# Tuning a minibinder for a helix-turn-helix regulator

The target is a helix-turn-helix transcriptional regulator from Lactobacillaceae, or possibly one domain of it. Its binding site spans polar helices and loops in the first half of the chain and a largely hydrophobic stretch toward the C-terminus.

Target sequence: MPDKLGSYLRELRGKESLRDVSKRTNGKISHSYISDLEKGVSRRGNKISPSPETLKVLSKVYNTDYDKLMKLAGYSDKDYKKKYVDLADDDVVMSYEGKPIPPEDLEIMRRFFRGGKNDK

Starting minibinder, 72 residues: DYSLEAVLGGDADQSVAILYDFADEAAEDPELRRELEQLAADIAKNKNKIKKYGYSMYKLAFRYVKFMMAKQ

A model of the two together, with the target as the first chain:
């Protein structure tokens, strides 16, 4: 059967395009990832396991209940609450192998992804 | 549209989705396309080791950005 989270996310998006939703997240969630989340599987058919951060961003963009998204994603209301209390600092890493990204490369990529390509 | 956080991210499933997007956009450079697809496949098979791929993701994302900027 279809993924319950994915079906709900598709309903919330409605007539809005995947790219427009991604733009409202400031690109924190790519349009392809939104598509994968709605299908419940990756491009290669692997099951998707969205992070709580991803779900929080989507709840804000869609103006919907974060706890509902968490439950639909398979997070137990009791288990995820305990998990947050015990280990509040998730291992969210933007670096590579403990090395910082070179500042000049970082700036080039930021300018490109912020809309330096075709979007005005 | 992407943020740097999404591209280099801590969410392996998102990194895979983004790398396949980059590969589609880099179809005119078969070597870059293949490297992007290979990295995405490697990450998909080893999601719990996403941090070990951070340098590869940065390098290929930067190559992709330079490729796209050169075509402008």
């Amino acid at each position: 059967m279809p993924d319950k989270l994915g079906s709900y996310l598709r309903e919330l998006r409605g007539k809005e395009s995947l790219r427009d939703v991604s733009k409202r997240t400031n690109g924190k969630i790519s349009h392809s990832y939104i598509s994968d989340l709605e299908k419940g599987v990756s491009r290669r058919g692997n099951k998707i396991s969205p992070s709580p951060e991803t779900l929080k961003v989507l709840s804000k963009v869609y103006n919907t209940d974060y706890d509902k998204l968490m439950k639909l994603a398979g997070y137990s209301d009791k288990d995820y609450k305990k998990k947050y209390v015990d280990l509040a600092d998730d291992d969210v890493v933007m670096s590579y192998e403990g090395k910082p990204i070179p500042p000049e490369d970082l700036e080039i990529m930021r300018r490109f992804f912020r809309g330096g390509k075709n979007d005005k | 549209d992407y943020s740097l956080e999404a591209v280099l991210g801590g969410d392996a499933d998102q990194s895979v989705a983004i790398l396949y997007d980059f590969a589609d956009e880099a179809a005119e450079d078969p070597e870059l396309r293949r490297e992007l697809e290979q990295l995405a496949a490697d990450i998909a098979k080893n999601k719990n080791k996403i941090k070990k791929y951070g340098y590869s993701m940065y390098k290929l994302a930067f190559r992709y950005v330079k490729f796209m900027m050169a075509k402008q």

All structures and outcomes here are computed rather than measured. Each step applies replacements to the binder's current lead, initially the starting design.

## Step 1

Problem: Binder Tyr20 lies against target Arg43 and Arg44, and Val65 against target Phe112 and Phe113. Ala61 grazes target Met109, while Gly10 has no lasting contact. Is the p.Gly10Leu + p.Tyr20Lys + p.Ala61Thr + p.Val65Met variant predicted to bind more strongly than the current lead?

Solution: No, more weakly, and no reliable pose emerges. Lysine may be repelled by the two arginines, though the other replacements could share the blame.

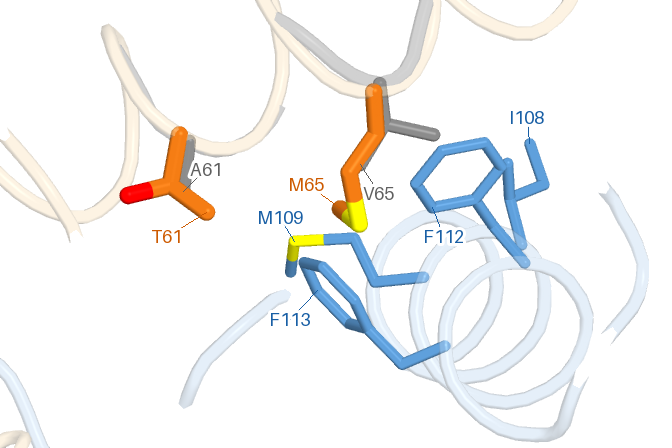
Replacements p.Val65Met + p.Ala61Thr are overlaid on the lead's pose near target Met109, Phe112 and Phe113, with old side chains gray, new ones orange and target residues blue. Each close-up shows one of several predicted models, with close polar atoms joined by dashes; the text counts only contacts that most of the models share.

## Step 2

Problem: Binder Asp11 hydrogen-bonds to target Tyr33 and Thr54, and Gln14 to the backbone of target Lys28 and Ser30. Tyr58 nestles among target Tyr96, Ile101, Pro102 and Met109 and bonds to Asp105; Glu5 is peripheral. Is p.Glu5Leu + p.Asp11Tyr + p.Gln14Asp + p.Tyr58Asn predicted to be beneficial, detrimental or neutral?

Solution: Strongly detrimental. The binder cannot be placed reliably. The shorter Asp14 and Asn58 probably fall short of their partners, while tyrosine may crowd the polar site at position 11.

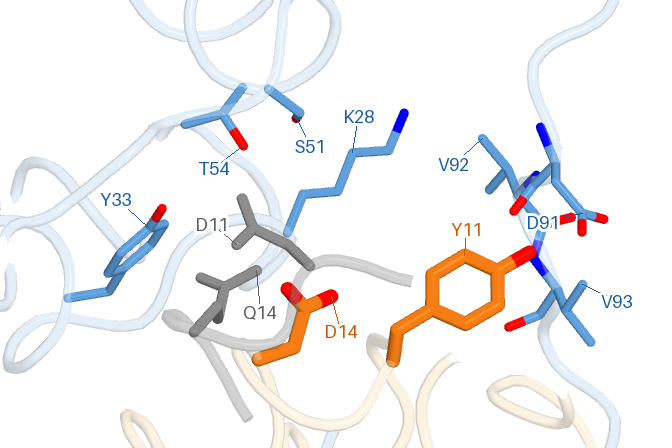
Replacements p.Asp11Tyr + p.Gln14Asp are overlaid on the lead's pose near target Lys28, Tyr33 and Thr54.

## Step 3

Problem: Binder Ala17 sits against target Ser32 and Tyr33, and Lys52 skims target Glu97. Would p.Ala17His + p.Lys52Glu compromise the binder's predicted hold?

Solution: Yes, it likely would. The pose becomes uncertain, perhaps because a histidine ring cannot fit where alanine's methyl group does, although the charge reversal may also matter.

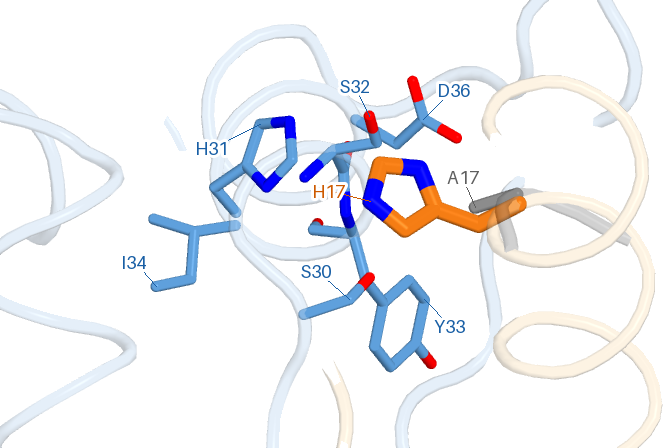
Replacement p.Ala17His is overlaid on the lead's pose near target Ser32, Tyr33 and Asp36.

## Step 4

Problem: Binder Leu4 touches target Met109, Arg110 and Phe113. Tyr20 lies along target Arg43 and Arg44, its backbone hydrogen-bonded to Arg43. Is p.Leu4Ala + p.Tyr20Leu expected to leave the target more firmly bound?

Solution: No, about as firmly, so the lead stays. Ala4 reaches only target Arg110; Leu20 keeps both its arginine contacts but loses the hydrogen bond. Binder Asp1 gains a salt bridge to target Arg19, while binder Leu8 and Asp11 meet target Met109 and Ser51, respectively, possibly offsetting the losses.

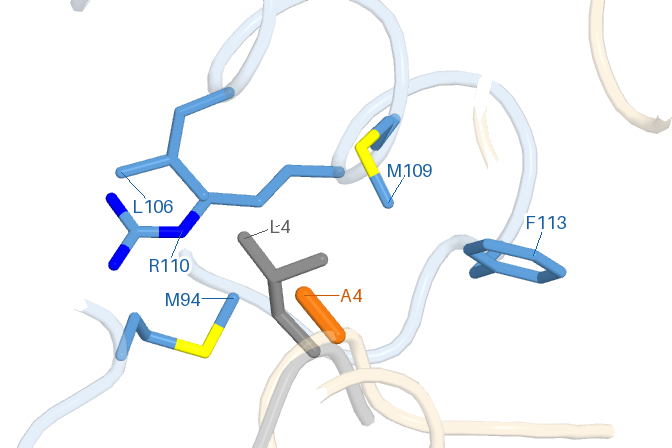
Replacement p.Leu4Ala appears with target Met109, Arg110 and Phe113.

## Step 5

Problem: Binder Gln14 bonds to the target backbone, Phe22 rests on target Phe113, and binder Glu5 and Lys52 are marginal. Does predicted binding survive p.Glu5Trp + p.Gln14Met + p.Phe22Trp + p.Lys52Tyr intact?

Solution: No, it weakens greatly, leaving no dependable pose. Methionine resembles glutamine in length but lacks its hydrogen-bonding amide, one plausible cause among several.

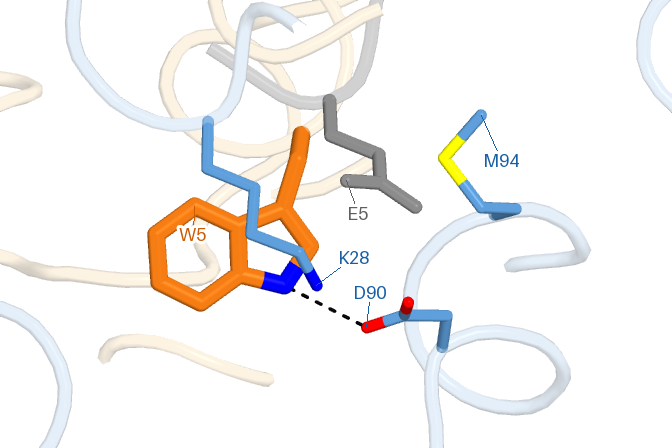
Replacement p.Glu5Trp appears with target Lys28, Asp90 and Met94.

## Step 6

Problem: Binder Leu4 and Met68 contact the target helix bearing Phe112 and Phe113. Gln14 bonds to target Lys28 and Ser30, and Asp21 to target Ser32. Does p.Leu4Met + p.Gln14Arg + p.Asp21Asn + p.Met68Ile make a better predicted binder?

Solution: No, a far worse one, with unresolved placement. The least conservative change, Arg14, may be too long for glutamine's bonds and brings positive charge near target Lys28.

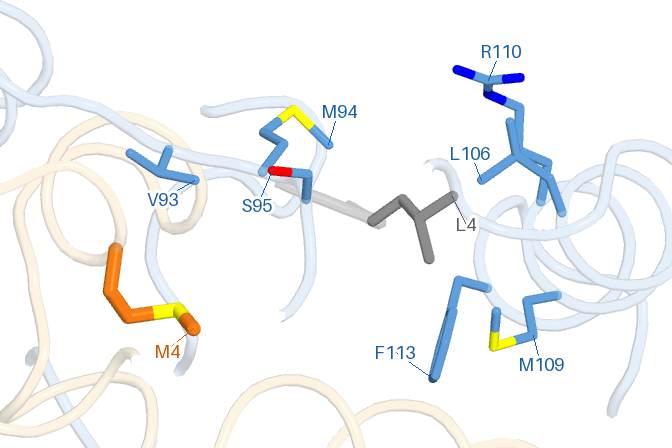
Replacement p.Leu4Met is overlaid on the lead's pose near target Met109, Arg110 and Phe113.

## Step 7

Problem: Binder Ala6 touches target Lys28, Leu8 brushes target Met94 and Ile101, and binder Gly10 and Lys52 make little or no contact. Is p.Ala6Asn + p.Leu8Pro + p.Gly10Ala + p.Lys52Glu modelled as a stronger binder than the current lead?

Solution: No, a much weaker one. No trustworthy contacts are available to explain it, but proline lacks a backbone NH and may disrupt the binder's first helix.

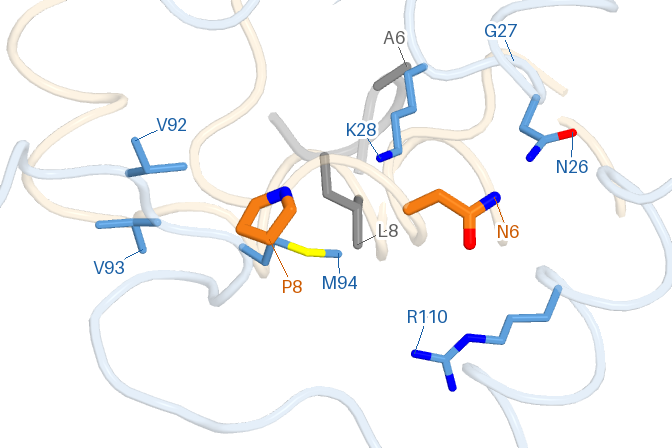
Replacements p.Leu8Pro + p.Ala6Asn are overlaid on the lead's pose near target Gly27, Lys28 and Met94.

## Step 8

Problem: Binder Gln14 bonds to the target backbone at Lys28 and Ser30, as binder Lys47 does at the target's own Lys47. Binder Glu5 and Gly9 offer little or no contact. Which predicted label fits p.Glu5Ala + p.Gly9Leu + p.Gln14Leu + p.Lys47Tyr: beneficial, detrimental or neutral?

Solution: Detrimental, by a wide margin, with no settled pose. Leucine cannot supply glutamine's hydrogen bonds. Every variant lacking Gln14 has fared badly, suggesting that its amide matters, although none changes it alone.

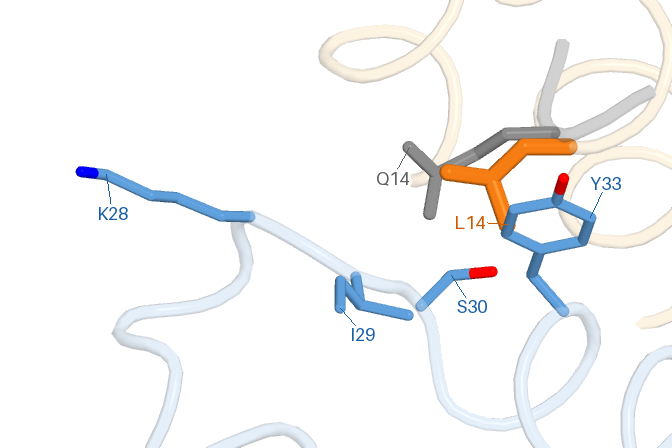
Replacement p.Gln14Leu is overlaid on the lead's pose near target Lys28, Ser30 and Tyr33.

## Step 9

Problem: Binder Ser3 hydrogen-bonds to target Gly27, and Val7 leans on target Phe113. Asp1 lightly meets target Arg19, while binder Glu25 has no regular partner. Would p.Asp1Arg + p.Ser3Gly + p.Val7Glu + p.Glu25Lys compromise the modelled hold?

Solution: Yes, severely, and the pose is in doubt. Glycine removes a hydrogen-bonding hydroxyl, and glutamate puts charge against a hydrophobic ring; either could contribute.

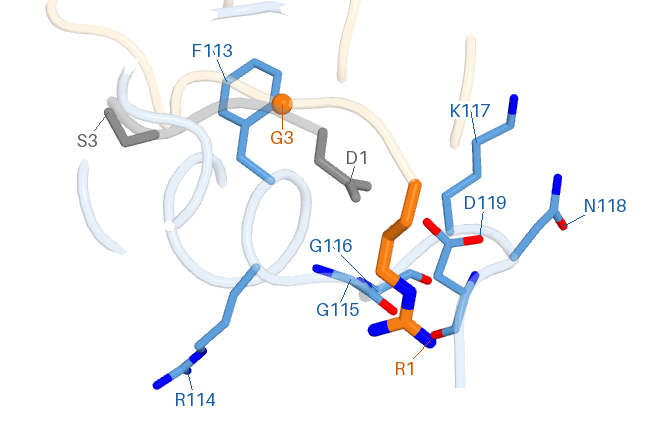
Replacements p.Asp1Arg + p.Ser3Gly are overlaid on the lead's pose near target Phe113, Arg114 and Lys117.

## Step 10

Problem: Binder Phe62 fits against target Asp105, Ile108 and Met109, while Glu5 grazes target Lys28 and Met94. Is p.Glu5Met + p.Phe62Tyr expected to leave the target more firmly bound?

Solution: No, less firmly, without a convincing pose. Tyrosine's added hydroxyl may be hard to accommodate against this mostly nonpolar helix face.

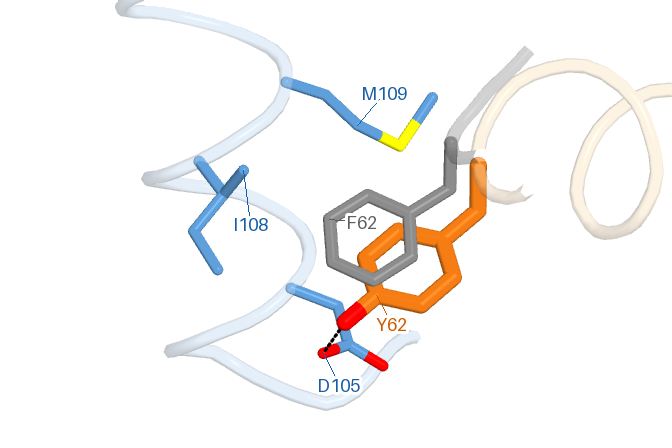
Replacement p.Phe62Tyr appears with target Asp105, Ile108 and Met109.

## Step 11

Problem: Binder Leu8 only brushes target Met94 and Ile101, whereas Asp11 hydrogen-bonds to target Tyr33 and Thr54. Does predicted binding survive p.Leu8Phe + p.Asp11Glu intact?

Solution: Yes, and it improves, making this the current lead. Phe8 presses against target Met94 and Met109. Glu11 keeps the old bonds and adds others to the side chain and backbone of target Ser51. Greater reach with similar chemistry probably helps, though the two contributions cannot be separated. Elsewhere, binder Asp1 pairs with target Arg19, and binder Asp21 bonds to target His31.

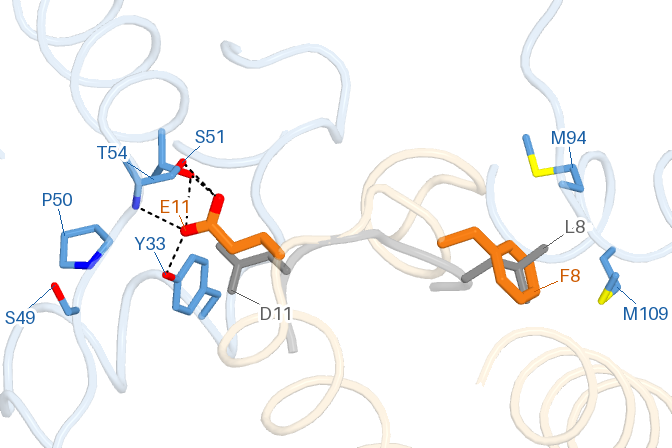
Replacements p.Asp11Glu + p.Leu8Phe appear with target Tyr33, Ser51, Thr54, Met94 and Met109.

## Step 12

Problem: Binder Asp24 forms a salt bridge with target Arg43, and Tyr64 now scarcely reaches target Phe112 and Phe113. Does p.Asp24Ser + p.Tyr64Trp make a better predicted binder?

Solution: No, a worse one, whose placement is unclear. Neutral serine cannot keep the salt bridge, a likely cost, and tryptophan's bulk may add another.

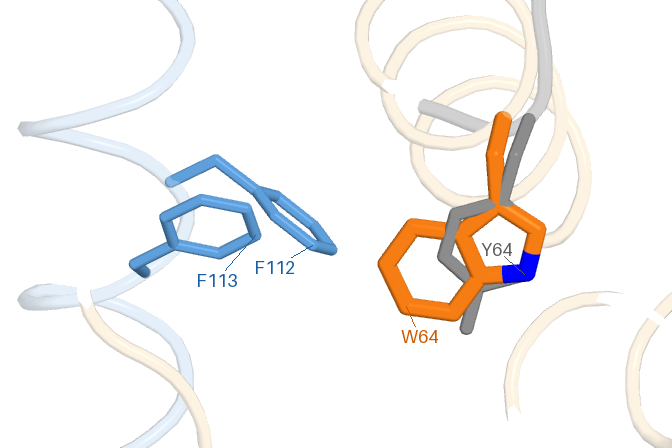
Replacement p.Tyr64Trp appears with target Phe112 and Phe113.

## Step 13

Problem: Binder Asp1 pairs with target Arg19 and shares a backbone hydrogen bond with target Phe113. Binder Ala41 and Ala44 just reach target Arg44 and Asn46, respectively; Val65 touches target Met109, Phe112 and Phe113. Is p.Asp1Ser + p.Ala41Asp + p.Ala44Asp + p.Val65Ile predicted to bind more strongly than the current lead?

Solution: Yes, more strongly, and all four replacements carry forward. Asp41 makes a salt bridge with target Arg44, Asp44 hydrogen-bonds to target Ser42 and Asn46, and Ile65 keeps valine's partners. Binder Leu4 regains target Met109. The acids plausibly suit this basic target loop well enough to outweigh the bonds lost at position 1 and lost contacts with target Gly27, His31 and Pro102.

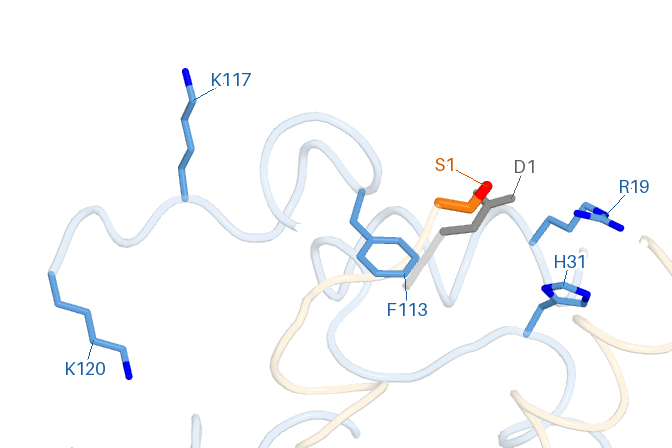
Replacement p.Asp1Ser appears with target Arg19, His31 and Phe113.

## Step 14

Problem: Binder Ser15 has no stable partner, while Phe62 still meets target Asp105, Ile108 and Met109. Is p.Ser15Tyr + p.Phe62Tyr predicted to be beneficial, detrimental or neutral?

Solution: Highly detrimental. The binder adopts a different pose, in which neither tyrosine holds a target contact. Together with step 10, this suggests that position 62 tolerates a hydroxyl poorly, though bulky Tyr15 may contribute.

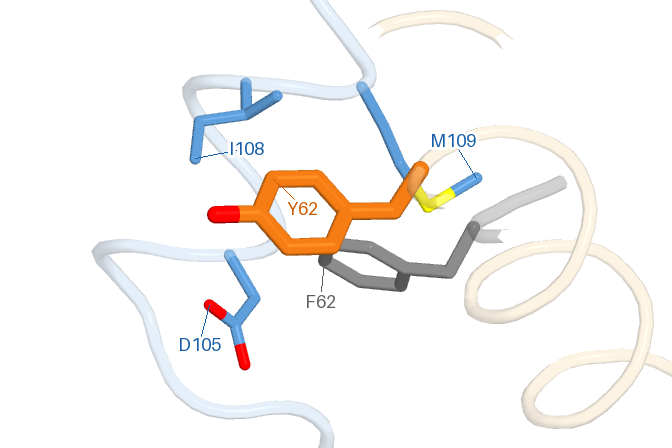
Replacement p.Phe62Tyr is drawn with target Asp105, Ile108 and Met109.

## Step 15

Problem: Binder Tyr20 rests along target Arg43 and Arg44, and binder Lys47 bonds to the backbone of target Lys47. Would p.Tyr20Ile + p.Lys47Met compromise the computed hold?

Solution: Yes, greatly, and no reliable pose remains. Since leucine is tolerated at position 20 in step 4, the likelier causes are isoleucine's branching near the helix backbone or the loss of lysine's hydrogen bond.

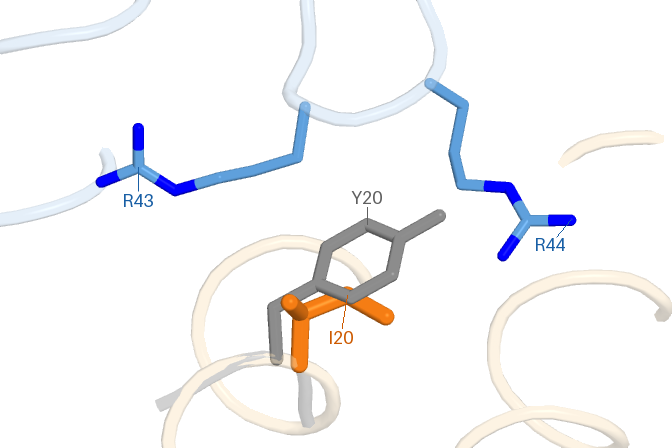
Replacement p.Tyr20Ile appears with target Arg43 and Arg44.

## Step 16

Problem: Binder Phe22 contacts target Phe113, and Gly54 skims target Tyr96. Is p.Phe22Trp + p.Gly54Ile expected to leave the target more firmly bound?

Solution: Yes, more firmly, and both replacements are kept. Trp22 stays on target Phe113, and Ile54 reaches target Val93. Binder Tyr2 gains target Gly27, Asp21 trades its hydrogen bond to target Ser32 for simple contact, and binder Ala6 and Phe62 release target Lys28 and Met109, respectively. Added hydrophobic surface may explain the gain, and replacing glycine may steady the fourth helix. Trp22 thus seems unlikely to account for step 5 by itself.

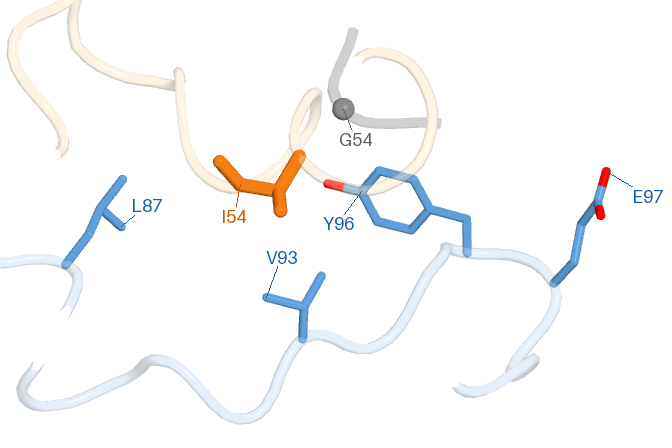
Replacement p.Gly54Ile appears with target Leu87, Val93 and Tyr96.

## What the target wants

The best design combines steps 11, 13 and 16. It is predicted to bind far better than the start, with a confidently modelled interface.

Final sequence: SYSLEAVFGGEADQSVAILYDWADEAAEDPELRRELEQLADDIDKNKNKIKKYIYSMYKLAFRYIKFMMAKQ

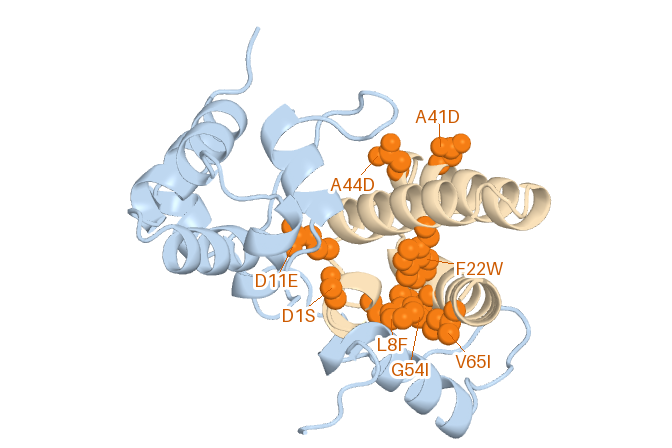
The final complex shows the target in pale blue and the binder in pale orange, with side chains that differ from the start as orange spheres.

Around target Tyr33, the predictions favor well-fitted polar groups on the binder: a hydroxyl at position 3, glutamate at 11, aspartate at 13 and glutamine at 14, with a small alanine at 17. Along the loop bearing target Arg43 and Arg44, they favor binder acids at 24, 41 and 44, tyrosine or leucine at 20, and lysine at 47.

Against the helix carrying target Met109, Phe112 and Phe113, they favor hydrophobic and aromatic binder residues: Val7, Phe8, Trp22, Tyr58, Phe62, Ile65 and Met68. Binder Ile54 extends this surface to target Val93.

The predictions discourage replacing binder Gln14, adding a hydroxyl at 62, enlarging position 17, charging position 7 or 20, and putting proline in the first helix. Because replacements always come in groups, each of these preferences remains an inference.